# Editing a minibinder against acylphosphatase

The target is acylphosphatase from Pseudomonadota.

Target sequence: MAAARFWISGKVQGVWFRASTCERAQELGLRGYARNLADGRVEVLAAGDADALDSLDAWLQHGPPQARVASVRREAAGEDESGPGFTVG

Starting binder sequence: MDFSGLSAKQVKELVIALARDPNGAETFRELKRSFYDPEIVAQYSEGELYFIDEALDLFFRLR

Modelled complex:
């Protein structure tokens, strides 16, 4: 069990990024959330199996087809920062 | 299922109905993925696309 926080930059709001991330994260069995930030980025907190976190990380590099991801920053996070399930914040 | 022709408001109403339906997840996935088609996206203004973006999130907030 591990946790990570991601910040996704680019054309990532208005392109179903959060809903698509929630779907992918739930398929991977991850807890956490995805939320839009006021500066135009998306923030993702995910907790679960380390292999699942790496799979989510790889998916976030592209996002849904309408997104144009410029960069993804990843930092370790505490597992207690997430509640049950994966939601949109 | 063909989701073309829905207004942004109708998309939101459909998402809410699907969130309340215990069998709605597959239809919701189909609805969300229809917005991967650039011809569908082209039918909406930028403001409507942001509205739809928020509306799609409701599925995960309501379940």
């Amino acid at each position: 069990m591990a946790a990570a926080r991601f910040w996704i930059s680019g054309k990532v709001q208005g392109v179903w990024f959060r809903a698509s991330t929630c779907e992918r994260a739930q398929e991977l069995g991850l807890r956490g959330y995805a939320r839009n930030l006021a500066d135009g980025r998306v923030e993702v907190l995910a907790a679960g199996d380390a292999d699942a976190l790496d799979s989510l990380d790889a998916w976030l590099q592209h996002g849904p087809p309408q997104a144009r991801v410029a960069s993804v920053r990843r930092e370790a996070a505490g597992e207690d920062e997430s509640g049950p399930g994966f939601t949109v914040g | 299922m063909d989701f073309s022709g829905l207004s942004a408001k109708q998309v939101k109403e459909l998402v809410i109905a699907l969130a309340r339906d215990p069998n709605g997840a597959e239809t919701f996935r189909e609805l969300k993925r229809s917005f991967y088609d650039p011809e569908i996206v082209a039918q909406y203004s930028e403001g409507e696309l942001y509205f739809i973006d928020e509306a799609l999130d409701l599925f995960f907030r309501l379940r």

All structures and binding effects described here are computed predictions, not measurements.

## 1. E54D and F60M

The E54D/F60M design is predicted to bind the target worse than the starting binder. In binder helix 4, F60 lies against target A19, C22, E23, Q26 and V88, whereas methionine reaches only C22. Binder position 54 keeps its salt bridge to target R18 as aspartate. Loss of the broad aromatic contact is a plausible cause, although the edits are not separated. The starting binder remains the working design.

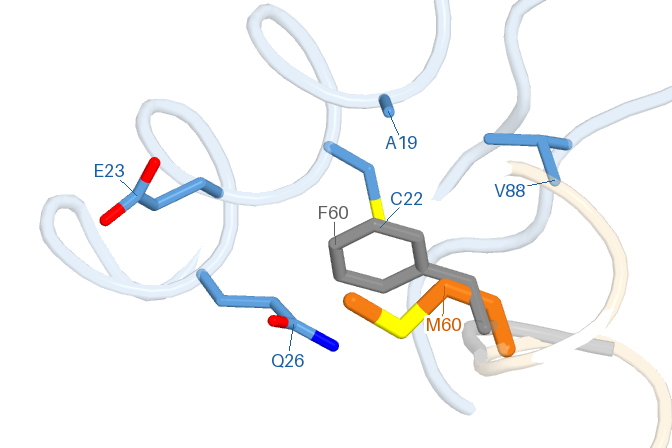
F60M beside target A19, C22, E23, Q26 and V88, with the old side chain in gray, the new one in orange and target residues in blue. Dashes in these pictures mark polar contacts in a single prediction; only those that persist from model to model count as bonds in the text.

## 2. D53Y

In the model, D53Y appears to compromise binding severely. Binder D53, in helix 4, rests against target G14 and W16, hydrogen-bonds to their backbone and forms a salt bridge with target R18. The tyrosine design cannot be placed reliably on the target. A bulky, neutral ring probably cannot replace a small carboxylate that satisfies both a loop backbone and a nearby positive charge. D53 stays.

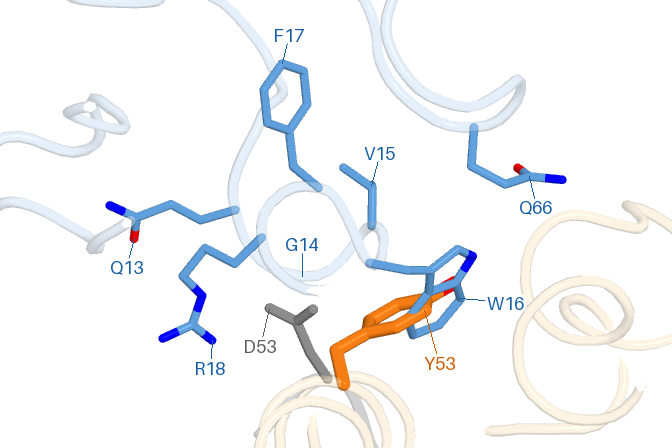
D53Y, overlaid on the working design's pose, with target Q13 through R18 and Q66.

## 3. R29Q and L49Y

With R29Q and L49Y, predicted binding gets much worse. In the working design, R29 in helix 2 touches target E23, and L49 in helix 4 sits against target W16. The edited binder has no dependable pose, so its contacts cannot explain the result. Tyrosine may crowd the tryptophan, and glutamine removes a positive charge near an acidic residue. Neither edit is kept.

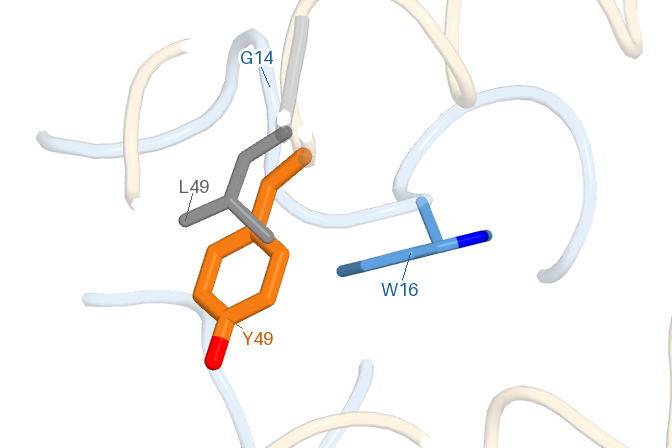
L49Y with target G14 and W16.

## 4. Y36V and L56F

The Y36V/L56F design is expected to bind less well than the working design. Binder Y36, in helix 2, contacts target W16, P64 and P65, with a hydrogen bond to target S20 and a backbone hydrogen bond to target Q66. Valine retains only the P65 contact, probably because it is too short to span this surface. Binder position 56, in helix 4, still meets W16 as phenylalanine. Binder K32 also trades its packing against target A19, S20 and E23 for a hydrogen bond to S20. Either edit could contribute, and both are dropped.

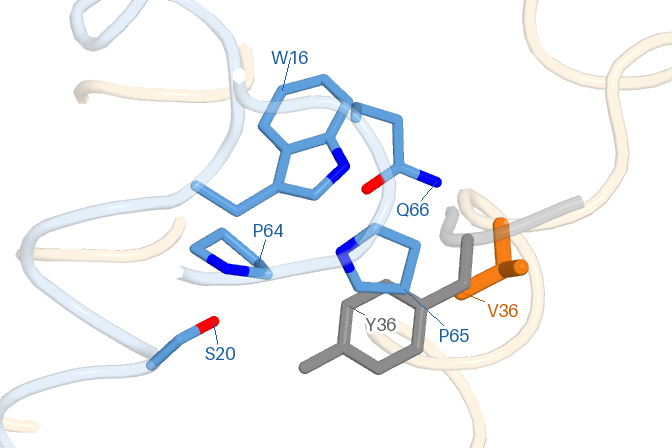
Y36V with target W16, S20, P64, P65 and Q66.

## 5. L56E and R61P

The calculation suggests that L56E and R61P together weaken binding. Binder E56 still touches target W16 and now reaches target R18 and A19, through a salt bridge and a hydrogen bond to the backbone, respectively. Binder P61 removes a positive charge near R18 and only grazes target T87 and V88.

These apparent gains come with a rearrangement. Binder F28 and K32 gain contact with W16, and binder V41 with target Q66. However, binder F35 loses its backbone hydrogen bond to W16, Y36 leaves that tryptophan, and K32 stops packing against target E23. A charge beside the indole ring, or proline in helix 4, may cost more than the new bonds return. The working design is unchanged.

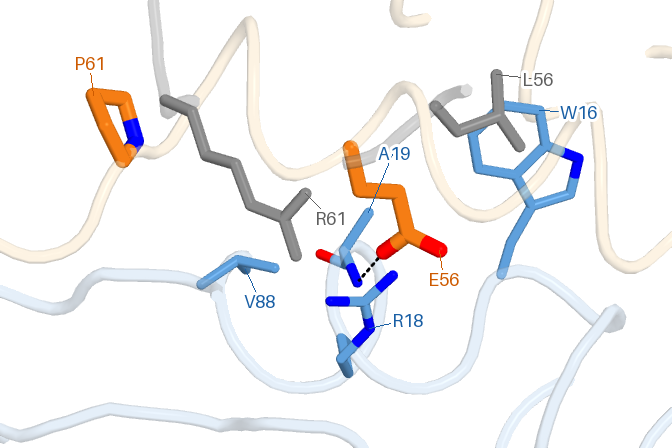
L56E and R61P with target W16, R18, A19 and V88, the earlier binder overlaid on the new pose.

## 6. R33H and I40M

With R33H and I40M, modelled binding improves. In binder helix 2, the salt bridge from R33 to target E23 becomes a hydrogen bond from histidine. Binder position 40, in helix 3, has no consistent target contact before or after. The contacts do not explain the gain, and neither edit can be credited alone. Both enter the working design.

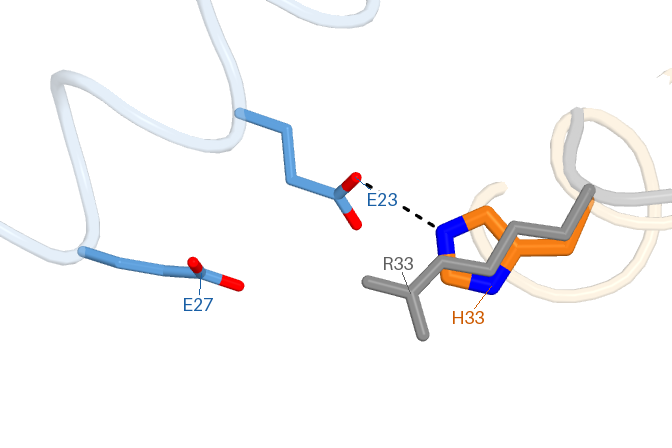
R33H with target E23 and E27.

## 7. K32Y and L56F

The K32Y/L56F design is predicted to bind worse. In binder helix 2, K32 contacts target A19 and E23, forming a salt bridge with the latter. Tyrosine makes a hydrogen bond instead and also reaches target S20, while binder F56 keeps leucine's contact with target W16. Nearby, binder D57 loses its hydrogen bond to the A19 backbone, and binder F60 loses target Q26. One or both larger rings may disturb the seating of helix 4. Both edits are discarded.

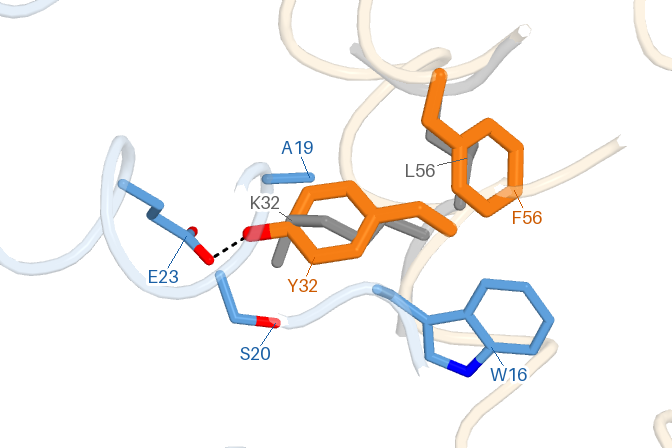
K32Y and L56F with target W16, A19, S20 and E23.

## 8. Y50K and D53T

In the prediction, Y50K and D53T appear to impair binding greatly. Both lie in binder helix 4, where Y50 covers target Q13 and G14 and D53 engages the same loop and target R18. No reliable bound arrangement emerges for the new design. Threonine lacks aspartate's charge, so the result fits a need for that carboxylate, though losing the tyrosine ring may also matter. Neither edit is retained.

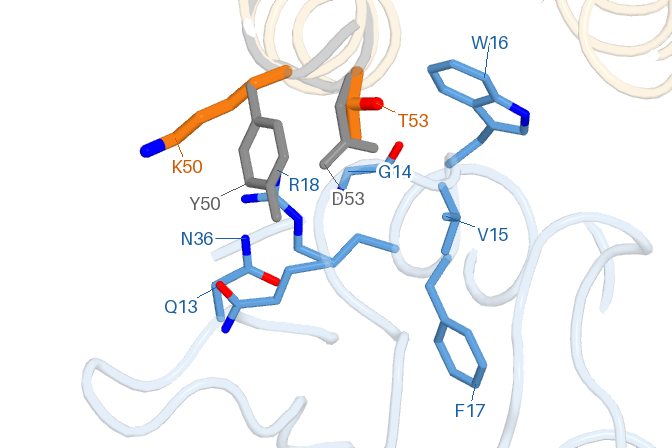
D53T and Y50K, overlaid on the working design's pose, with target Q13 through R18 and N36.

## 9. Q10E and F28Y

For Q10E with F28Y, computed binding gets better. Binder position 10, in helix 1, makes no lasting target contact as either residue. In binder helix 2, F28 also has none, and tyrosine only brushes target A19. So marginal a contact does not account for the improvement, which could come from either edit. Both are carried forward.

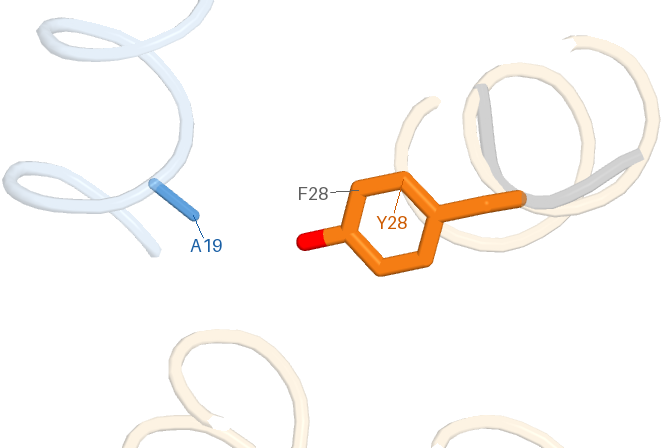
F28Y with target A19.

## 10. L49P

The L49P design is expected to bind far worse. Binder L49 presses against target W16, whereas proline scarcely reaches W16 or target G14. The working design's contact between binder V41 and target Q66 also disappears. Proline probably removes hydrophobic cover from the tryptophan and, lacking a backbone amide hydrogen, may distort helix 4. Leucine is retained.

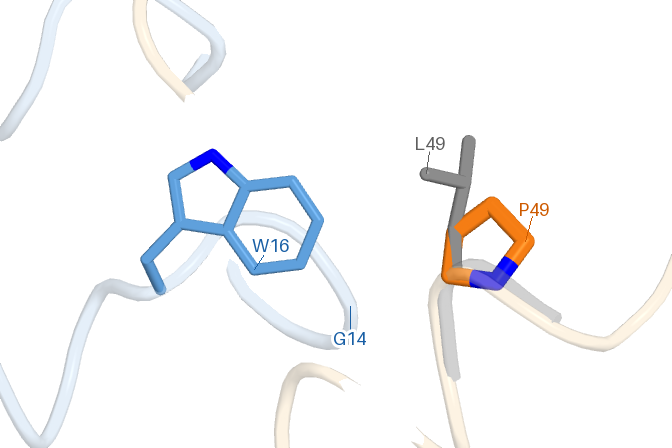
L49P with target G14 and W16.

## 11. Y50Q and E54D

The model indicates that Y50Q and E54D compromise binding. The packing of binder Y50 against target Q13 and G14 gives way to glancing contacts with these and with target R18 and N36. Binder D54 preserves the salt bridge to R18, but binder V41 and F60 lose target Q66 and V88, respectively. A flat ring may suit the glycine-containing loop better than a flexible amide. However, both designs containing E54D fare worse, so the shorter acid may share the cost. The edits are set aside.

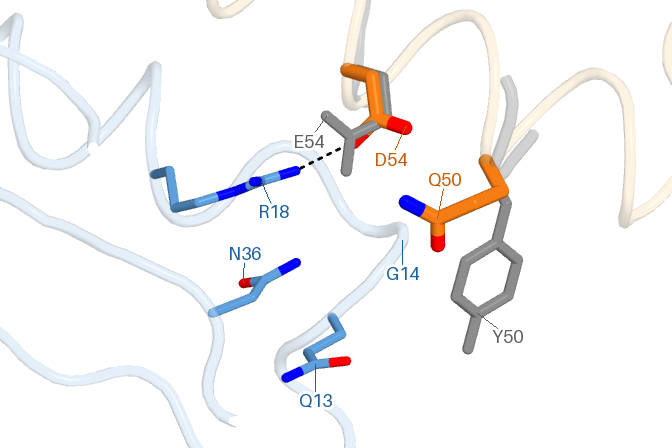
Y50Q and E54D with target Q13, G14, R18 and N36.

## 12. D37T and D53M

With D37T and D53M, predicted binding falls sharply. Binder D37 lies in a loop and only skims target Q66, while binder D53 bonds to target G14, W16 and R18. The new design's placement is uncertain. Methionine offers neither aspartate's charge nor its strong hydrogen-bond acceptors, and the similar results with tyrosine and threonine point to position 53 as the likelier cause. Neither edit is adopted.

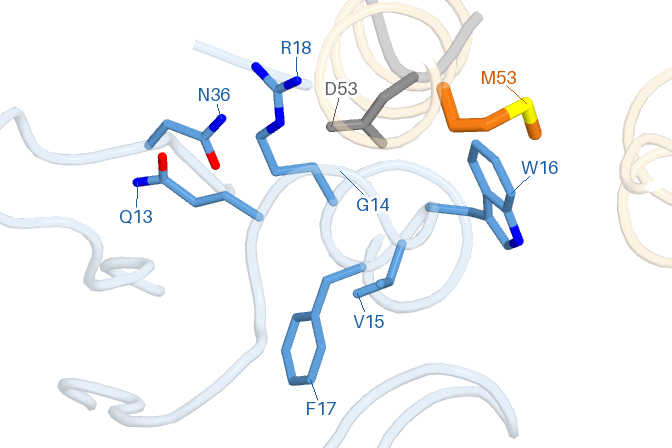
D53M, overlaid on the working design's pose, with target Q13 through R18 and N36.

## 13. H33N and P38V

The H33N/P38V design is computed to bind less well. Binder H33 hydrogen-bonds to target E23, which asparagine hardly reaches. Binder position 38, in helix 3, stays at the fringe of target Q66. Binder V41 loses its contact with Q66, while binder F60 gains one with E23. The missing hydrogen bond or a change in helix 3 geometry could be responsible. The working design stands.

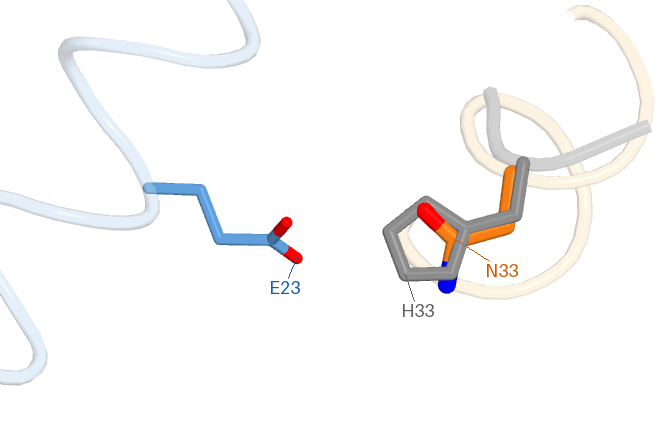
H33N with target E23.

## 14. F35T and R61I

By prediction, F35T and R61I appear to weaken binding substantially. In binder helix 2, F35 lies against target W16 and makes a backbone hydrogen bond to it. Threonine still touches and hydrogen-bonds to W16, but offers less nonpolar surface. Binder I61 removes the like charge near target R18 and contacts target V88. Although binder F60 gains target E23, binder R29 loses its salt bridge to that residue, and binder K32 no longer packs against it or target A19. This suggests a loosened helix 2, without establishing which edit is responsible. Both are dropped.

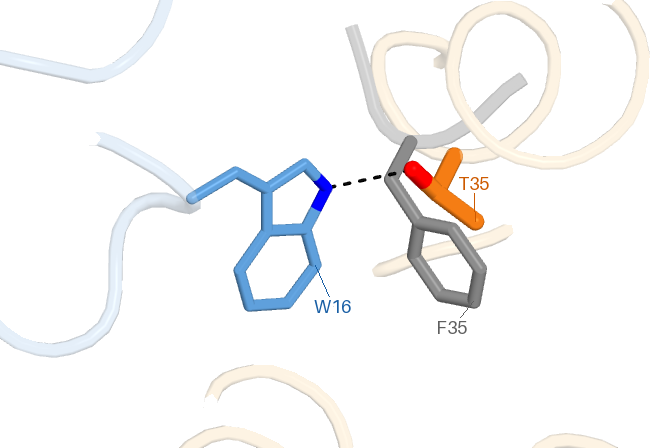
F35T with target W16.

## 15. K32N and I52Y

For K32N with I52Y, modelled binding gets much worse. Binder K32 contacts target A19 and E23, and binder I52, in helix 4, helps enclose target W16. The edited design yields no trustworthy pose. Tyrosine may overfill the space beside the tryptophan, while the short, polar asparagine may pack less well than lysine's aliphatic stem. Neither edit is kept.

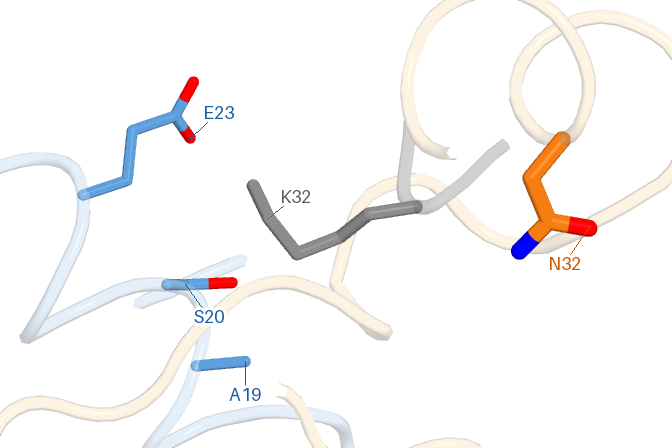
K32N, overlaid on the working design's pose, with target A19, S20 and E23.

## 16. K32L

The K32L design is predicted to bind the target better. Leucine gives up the salt bridge to target E23 but still lies against both E23 and target A19. Binder H33 and F60 gain packing against E23, while F60 loses target V88. This single edit suggests that a compact nonpolar fit matters more than charge at position 32, perhaps because binder R29 and H33 already give E23 polar partners. K32L joins the working design.

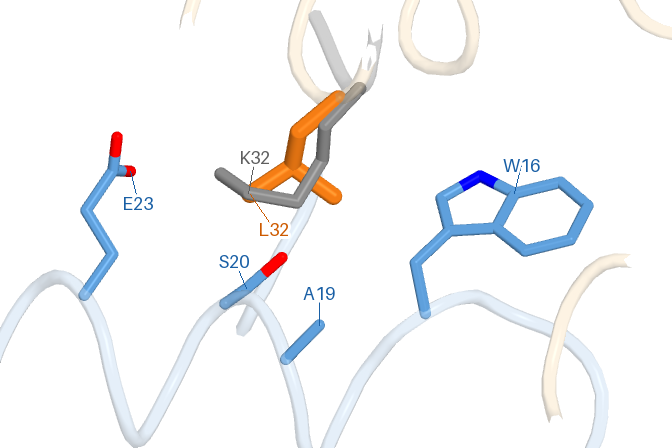
K32L with target W16, A19, S20 and E23.

## Final design and target preferences

Design 16 is the best overall. It carries Q10E, F28Y, K32L, R33H and I40M, has a confidently modelled interface, and is predicted to bind far better than the starting binder.

Final binder sequence: MDFSGLSAKEVKELVIALARDPNGAETYRELLHSFYDPEMVAQYSEGELYFIDEALDLFFRLR

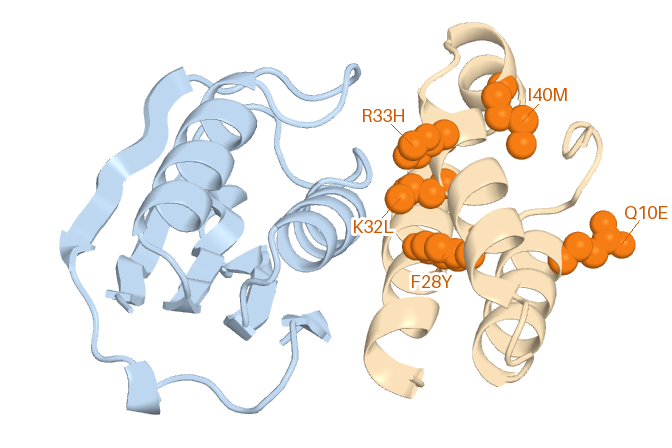
The final complex, with the target in pale blue, the binder in pale orange and side chains that differ from the start as orange spheres.

The predictions favor a binder that surrounds target W16 with aromatic residues at positions 35 and 36 and aliphatic residues at 49, 52 and 56. Beside this pocket, they favor aspartate at binder position 53 to engage the target's loop backbone and R18, with binder E54 and D57 supplying further salt bridges. Binder rings Y50 and F60 cover the flanking surfaces. Facing target A19 and E23, the preferred binder combination is leucine at 32, with R29 and H33 as polar partners.

The predictions argue against replacing binder D53 or putting proline at 49. Less certainly, because the edits come in pairs, they disfavor removing the interface rings, placing aromatics at 49, 52 or 56, shortening E54, or introducing a charge at 56. Overall, they favor preserving the fit around target W16 over adding polar contacts at its expense.